The target is a DUF2153 domain-containing protein from Archaea.

Target sequence: MEALNVNWVERSEKTLEELKELREKKDQDRLDRVRAMRFAFMALGQSLAGWMQWVNSPEVMSNFTKEELEEMSQTVLRMVEKFVEYDIEITNEGMQKGVAKQREQEHLGQQGNHFVI

Starting minibinder sequence: PSISEVIDKALEVAKELRNSDEVDDKKVNKIIDIALDALKDDPEFVELVRDLVRILKTSKAGKNPKIKKYYYLFILNLLIFYLIMKYFKLQLN

Predicted starting complex, target first:
């Protein structure tokens, strides 16, 4: 086995199989779907990070020109920007609908603690 | 094809690619094109993926089967994650 770190491939495929099983689950509610989207988003970010680490290994990096590596870096930056925008969208969706409603119920329970404190 | 069918086909191609020492460029690029068409409502993401594919095809990495294999596996993972996110988002109504 070469010293290259390709563990992100196996981790990604395990995650994708888990997401496939969640996709096929019939008794999902809205919160389950929001959580699955966030899990997929976090897994996508982890896969990108692992891939970038792999690209930066000497054996892999030597197969690209400096200009190609710079274009890849710019593409990754734009992907990170989209991941941030998507994370904001998921957060707003949760706050407005199911996740925010559940957190309000949890907060009302903690409201009892708040009044004691 | 439905988003769910595209996901299943892309997973199958990714599994075949992972278990092979050779890259079937035609099969991989066909599923990439199908997945990108299913994601055409996000043209910025499509552009980013097409840029990554272009870089591979014009680089020495595109002529190195081992490096090309893992590069394509990343592209497939990227597409499959995005398709899954779209699948769940559409079900939020």
């Amino acid at each position: 086995m070469e010293a290259l770190n390709v563990n992100w491939v196996e981790r990604s495929e395990k995650t994708l199989e888990e997401l496939k099983e969640l996709r096929e689950k019939k008794d999902q509610d809205r919160l389950d779907r929001v959580r699955a989207m966030r899990f997929a988003f976090m897994a996508l970010g982890q896969s990108l990070a692992g891939w970038m680490q792999w690209v930066n290994s000497p054996e892999v990096m030597s197969n690209f020109t400096k200009e190609e590596l710079e274009e890849m870096s710019q593409t990754v930056l734009r992907m990170v920007e989209k991941f941030v925008e998507y994370d904001i969208e998921i957060t707003n969706e949760g706050m407005q609908k199911g996740v925010a409603k559940q957190r309000e119920q949890e907060h009302l329970g903690q409201q009892g603690n708040h009044f004691v404190i | 094809p439905s988003i769910s069918e595209v996901i299943d086909k892309a997973l199958e191609v990714a599994k075949e690619l992972r278990n092979s020492d050779e890259v079937d460029d035609k099969k991989v690029n066909k599923i990439i094109d199908i997945a990108l068409d299913a994601l055409k409502d996000d043209p910025e993401f499509v552009e980013l993926v097409r840029d990554l594919v272009r870089i591979l095809k014009t680089s020495k990495a595109g002529k190195n089967p081992k490096i090309k294999k893992y590069y394509y596996l990343f592209i497939l993972n990227l597409l499959i994650f995005y398709l899954i996110m779209k699948y769940f988002k559409l079900q939020l109504n």

Nothing here comes from a binding experiment: the structures and the effects of every substitution are all computed.

The first variant is I7E, in helix 1 of the binder, where the isoleucine rests against the target's R23. It is predicted to bind about as well as the starting design. The glutamate still lies along R23 and adds a salt bridge to it, but elsewhere binder S4 loses its hydrogen bond to the same arginine, so the gain and loss may cancel. The starting design remains the baseline.

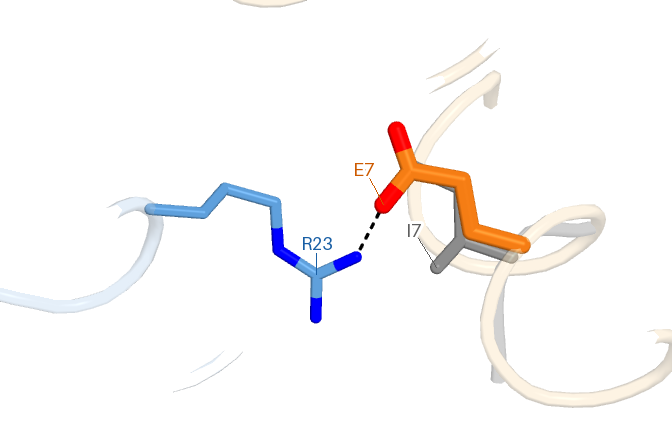
I7E beside target R23, with the old side chain in gray, the new one in orange and the target in blue. Throughout, dashed lines are the polar contacts of just the one model drawn; the text counts only contacts that most of the models share.

F81Y changes a helix 4 phenylalanine that sits among the target's T15, L16, L19, A40, A43 and L44. This variant is predicted to bind more tightly. Tyrosine keeps all of that packing, and its hydroxyl forms a hydrogen bond with target S12. A hydroxyl can be costly in such nonpolar surroundings, but this one finds a partner, which probably explains the gain. F81Y joins the baseline.

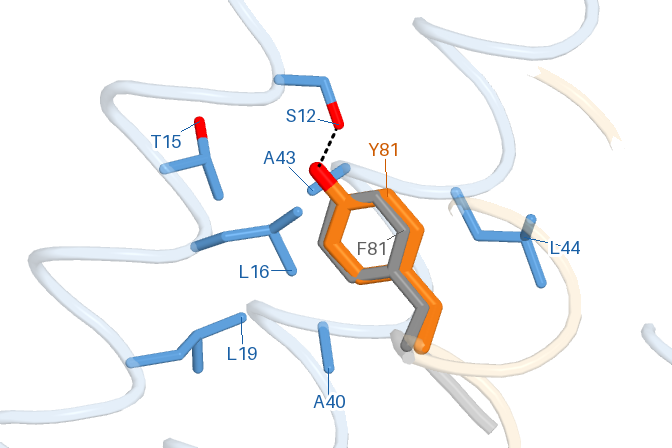
F81Y with target S12, T15, L16, L19, A40, A43 and L44.

One helical turn away is N77D, replacing an asparagine that hydrogen-bonds to the target's S12. The predicted effect is positive. Aspartate keeps that bond and also contacts and hydrogen-bonds to target S47. Nearby, binder Y81 gains a hydrogen bond to the S12 backbone, and binder L73 meets target V9. A carboxylate accepts hydrogen bonds through both oxygens, so it likely suits a place between serine hydroxyls better than an amide does. N77D is carried forward.

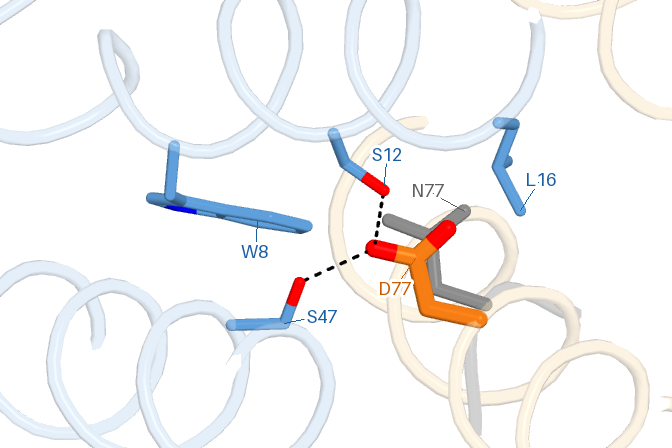
N77D with target W8, S12, L16 and S47.

N93H alters the binder's C-terminal residue, an asparagine with no lasting contact to the target. Predicted binding is essentially unchanged. Histidine finds no stable partner either, so this position seems to lie outside the working interface. The baseline keeps N93.

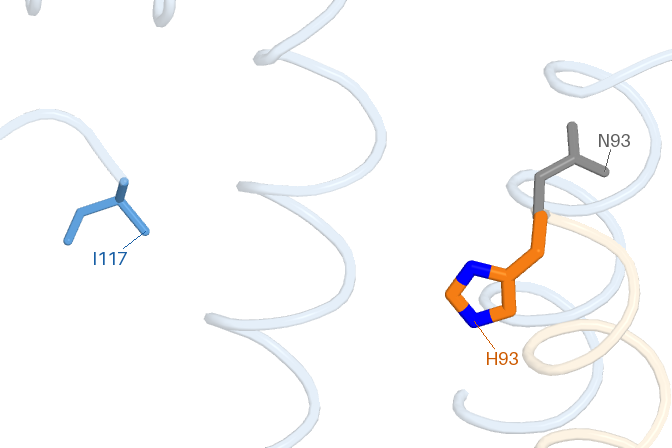
N93H and target I117.

Its neighbor in the terminal loop is the site of L92M. The leucine lies against the target's R30, R33, V34, M37 and E93. With methionine, the design is predicted to bind neither better nor worse. The new side chain covers the same residues, and the backbone hydrogen-bonds to R30. One flexible nonpolar group apparently stands in for the other, and the substitution is not kept.

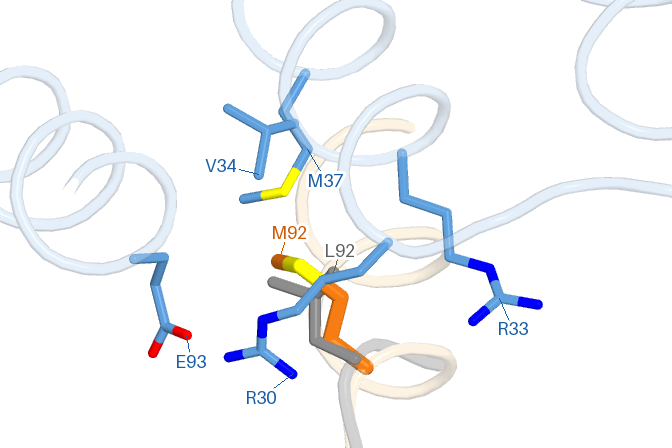
L92M with target R30, R33, V34, M37 and E93.

In helix 3, F45L replaces a phenylalanine that leans on the target's K82. The predicted effect is neutral. Leucine leans on the same lysine, with small packing gains and losses elsewhere. Covering the hydrocarbon part of a lysine evidently does not require an aromatic ring. F45 stays in the baseline.

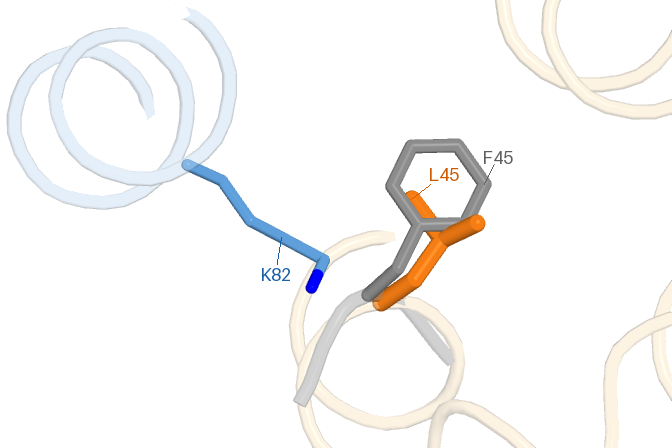
F45L next to target K82.

F88L makes the same exchange in helix 4, where the ring touches the target's L22, R23, R33, A36 and M37. Here the variant is predicted to bind more weakly. Leucine reaches only A36 and M37, and the backbone of binder Q91 also loses its hydrogen bond to target R33. The likely reason is that this site needs the length and broad face of phenylalanine to span the leucine and the arginine side chains. The baseline keeps F88.

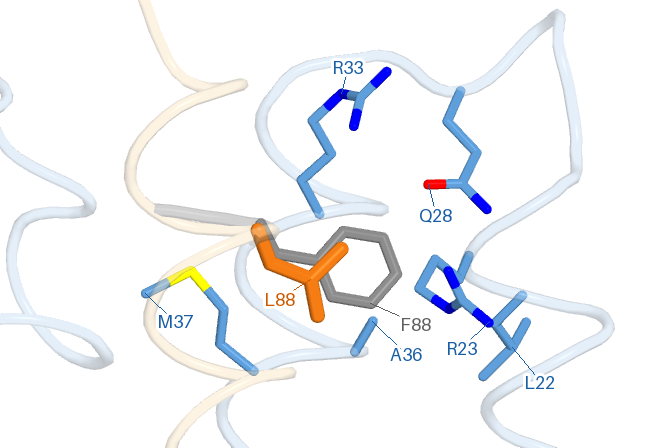
F88L with target L22, R23, Q28, R33, A36 and M37.

Y82R concerns a helix 4 tyrosine that only grazes the target's L44, K82 and F83. The arginine variant is predicted to bind better. It packs against target Y86 and hydrogen-bonds to it, and binder D42 and F45 now touch Y86 as well, although some packing is lost elsewhere, at binder L52, I55 and I67. A long, flexible hydrogen-bond donor seems to engage a partner that the rigid ring missed, perhaps helping its neighbors gather around it. Y82R becomes part of the baseline.

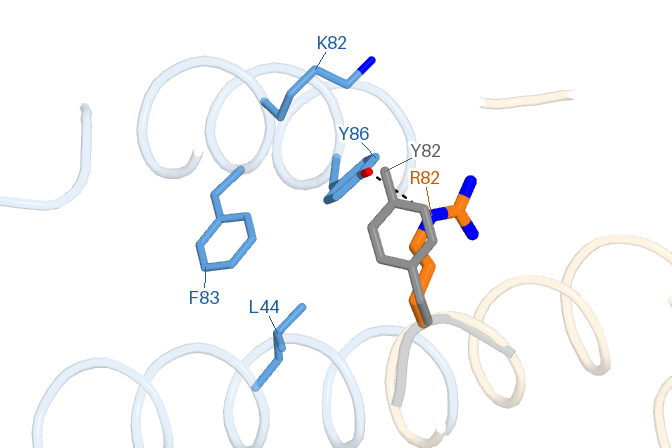
Y82R with target L44, K82, F83 and Y86.

Back in helix 1, L11M replaces a leucine in contact with the target's L16. There is no clear change in predicted binding. Methionine keeps L16 and extends to target K20, but brushing a flexible lysine probably adds little. L11 is retained.

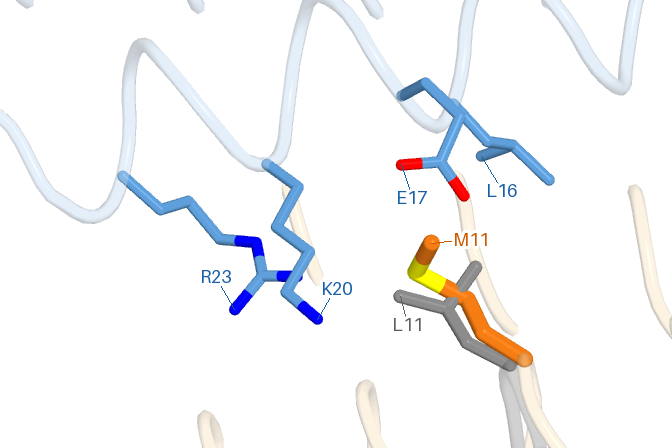
L11M with target L16, E17, K20 and R23.

F74M acts on a helix 4 ring surrounded by the target's W8, S47, L48 and W51. This variant is predicted to bind about as tightly as the baseline. Methionine holds on to the tryptophans while losing S47 and L48. Its sulfur-containing side chain generally packs well on aromatic rings, so the tryptophan contacts may be the ones that matter most here. The baseline continues with F74.

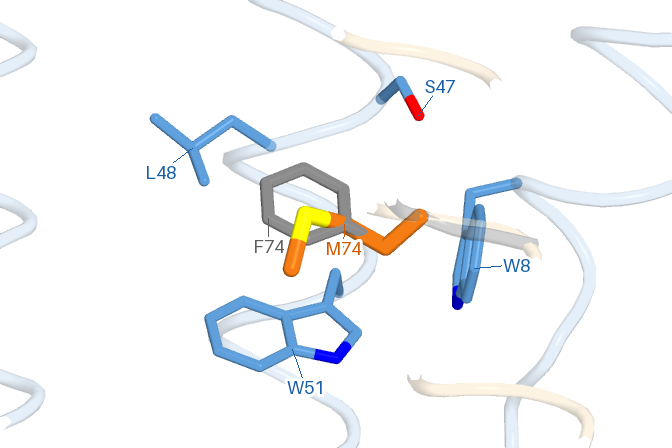
F74M with target W8, S47, L48 and W51.

E44I swaps out a helix 3 glutamate that lies along the target's K82 and forms a salt bridge with it, while also sitting near the like-charged target E85. The predicted effect is negligible. Isoleucine keeps the packing on K82 and gives up both the attraction and the repulsion, which may roughly offset each other. The substitution is set aside.

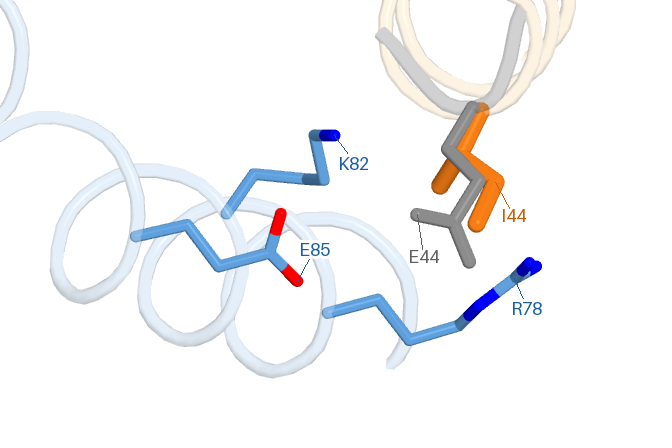
E44I with target R78, K82 and E85.

E44D shortens the same glutamate, with its salt bridge to target K82 and its proximity to target E85, by one carbon. Predicted binding again holds level. Aspartate touches K82 but neither bridges to it nor comes close to E85. Together with the isoleucine result, this suggests that the salt bridge is worth little on balance. E44 remains.

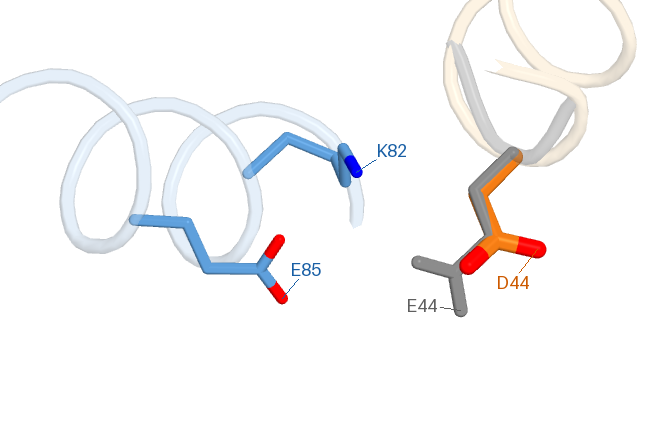
E44D with target K82 and E85.

I84K changes a helix 4 isoleucine that packs against the target's L19 and A40. The variant is predicted to bind much more weakly. Lysine touches L19 and target M37 but loses A40, and contacts rearrange as far away as helices 1 and 3 of the binder. Its charge gains no salt bridge in this nonpolar patch, so the cost of removing it from water is the most plausible cause of the large drop. The baseline keeps I84.

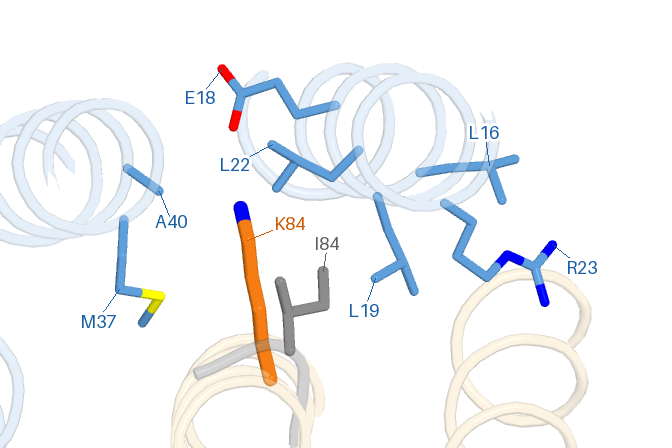
I84K with target L16, E18, L19, L22, R23, M37 and A40.

L92N puts a polar residue in the terminal loop, where the baseline's leucine touches the target's R33, V34 and E93. It is predicted to bind about equally well. Asparagine gives up V34 and E93, but lies against target R30 and R33 and hydrogen-bonds with both. Polar contacts appear able to replace nonpolar ones at this edge of the interface. The substitution is not adopted.

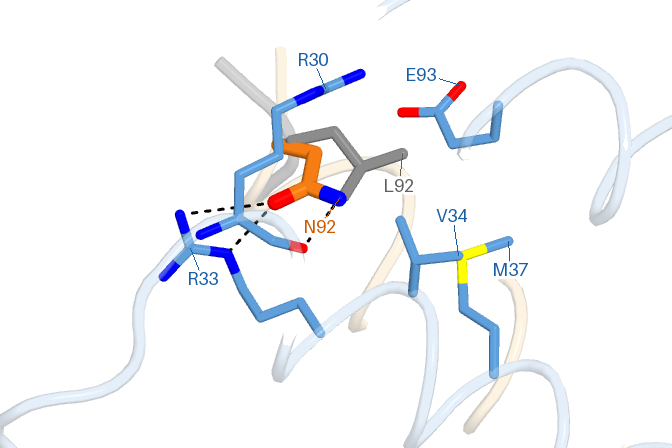
L92N with target R30, R33, V34, M37 and E93.

R18L replaces a helix 1 arginine that contacts the target's V9 and E13 and forms a salt bridge with the latter. The prediction shows little difference from the baseline. Leucine keeps only the V9 contact. Salt bridges open to water often contribute little, and that may be true of this one. R18 stays.

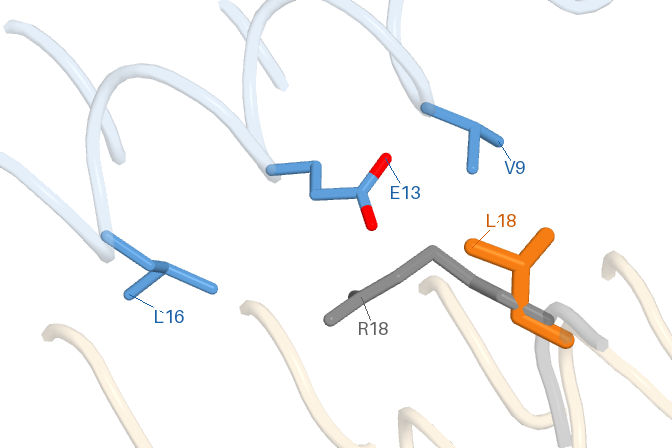
R18L with target V9, E13 and L16.

I7Y brings a large aromatic residue to the helix 1 position where isoleucine rests on the target's R23. The predicted effect is neither positive nor negative. Tyrosine leaves R23 to pack on target K20 and hydrogen-bond to the backbone of target L16, while binder Y81 loses its bond to the target's S12 backbone. As with glutamate here, contacts seem to be traded with no net gain, and I7 is retained.

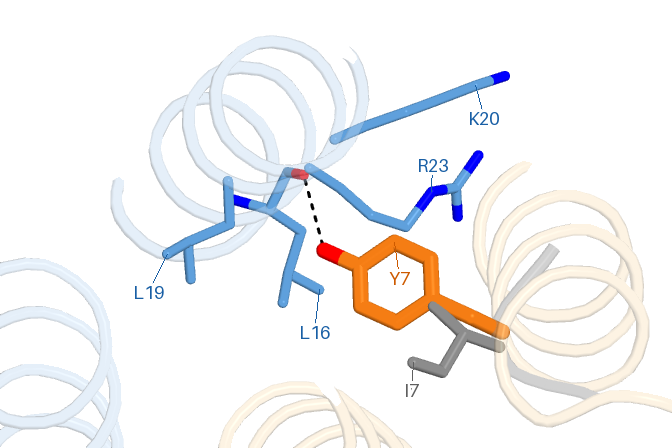
I7Y with target L16, L19, K20 and R23.

N64L lies in the binder loop between helices 3 and 4, where the asparagine hydrogen-bonds to the target's N63. This variant is predicted to bind worse. Leucine still touches N63 but cannot form the bond, and binder I55 loses contact with target F64, amid other shifts along helix 3. The lost bond may be part of the cause, but it also disappeared in the N77D variant, which was predicted to bind better. Asparagine may therefore also be supporting the shape of the loop, something the contacts alone cannot establish. The baseline keeps N64.

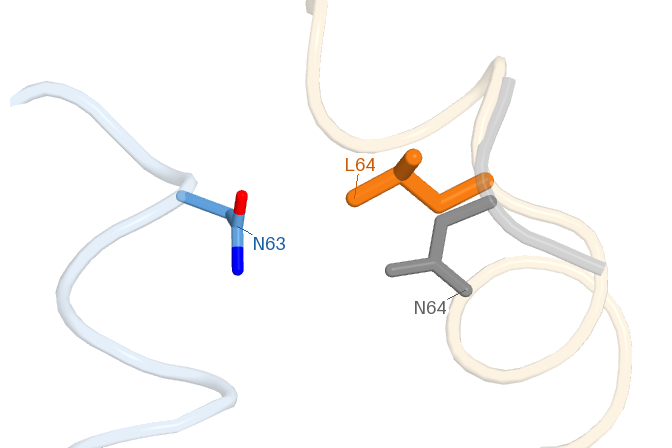
N64L beside target N63.

L92I exchanges the terminal-loop leucine, which contacts the target's R33, V34 and E93, for its isomer. Predicted binding stays much the same. Isoleucine keeps those contacts and adds target R30, while binder F88 loses target M37. With methionine, asparagine and isoleucine all comparable to leucine, the position looks tolerant of both shape and polarity. L92 is left in place.

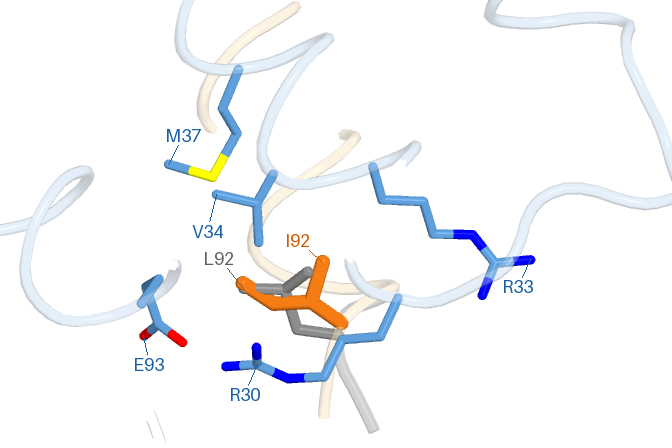
L92I with target R30, R33, V34, M37 and E93.

The best design overall carries F81Y, N77D and Y82R. It is predicted to bind far better than the starting design, and its interface is modelled with confidence.

Final sequence: PSISEVIDKALEVAKELRNSDEVDDKKVNKIIDIALDALKDDPEFVELVRDLVRILKTSKAGKNPKIKKYYYLFILDLLIYRLIMKYFKLQLN

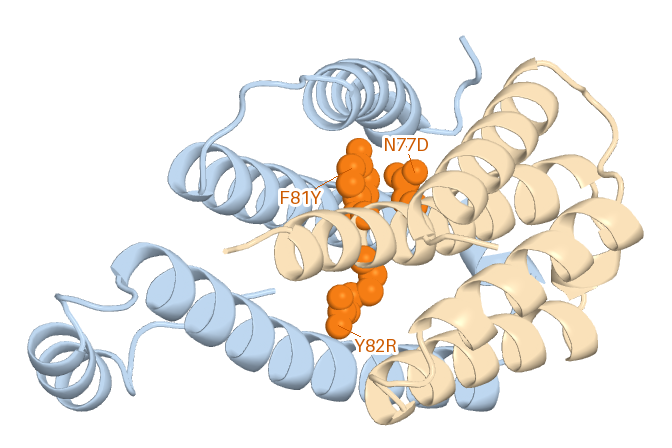
The final complex, with the target in pale blue, the binder in pale orange and the side chains changed from the start as orange spheres.

The predictions favor a binder whose helix 4 covers the target's nonpolar surface and pairs with the hydroxyl groups along it. That means a nonpolar residue at binder position 84 against target L19 and A40, and a large ring at 88 spanning target L22, R23, R33, A36 and M37. At 81, tyrosine fills a nonpolar site while bonding to target S12. Aspartate at 77 links target S12 and S47, and arginine at 82 engages target Y86. At 74, either phenylalanine or methionine serves against target W8 and W51, and in the preceding loop asparagine is preferred over leucine at 64, beside target N63. Binder L48, I55, I67, Y70, Y71, L78 and M85 supply further packing in the model, though none was varied.

The changes to avoid, according to the predictions, are above all a lysine at 84, and then a smaller side chain at 88 or a nonpolar replacement at 64. Binder positions 7, 11, 18, 44, 45, 92 and 93 tolerate the substitutions tried, and adding or removing salt bridges at the margins makes little predicted difference. The predicted gains come from helix 4 side chains that give the target's serines and Y86 a hydrogen-bonding partner while the nonpolar core stays filled.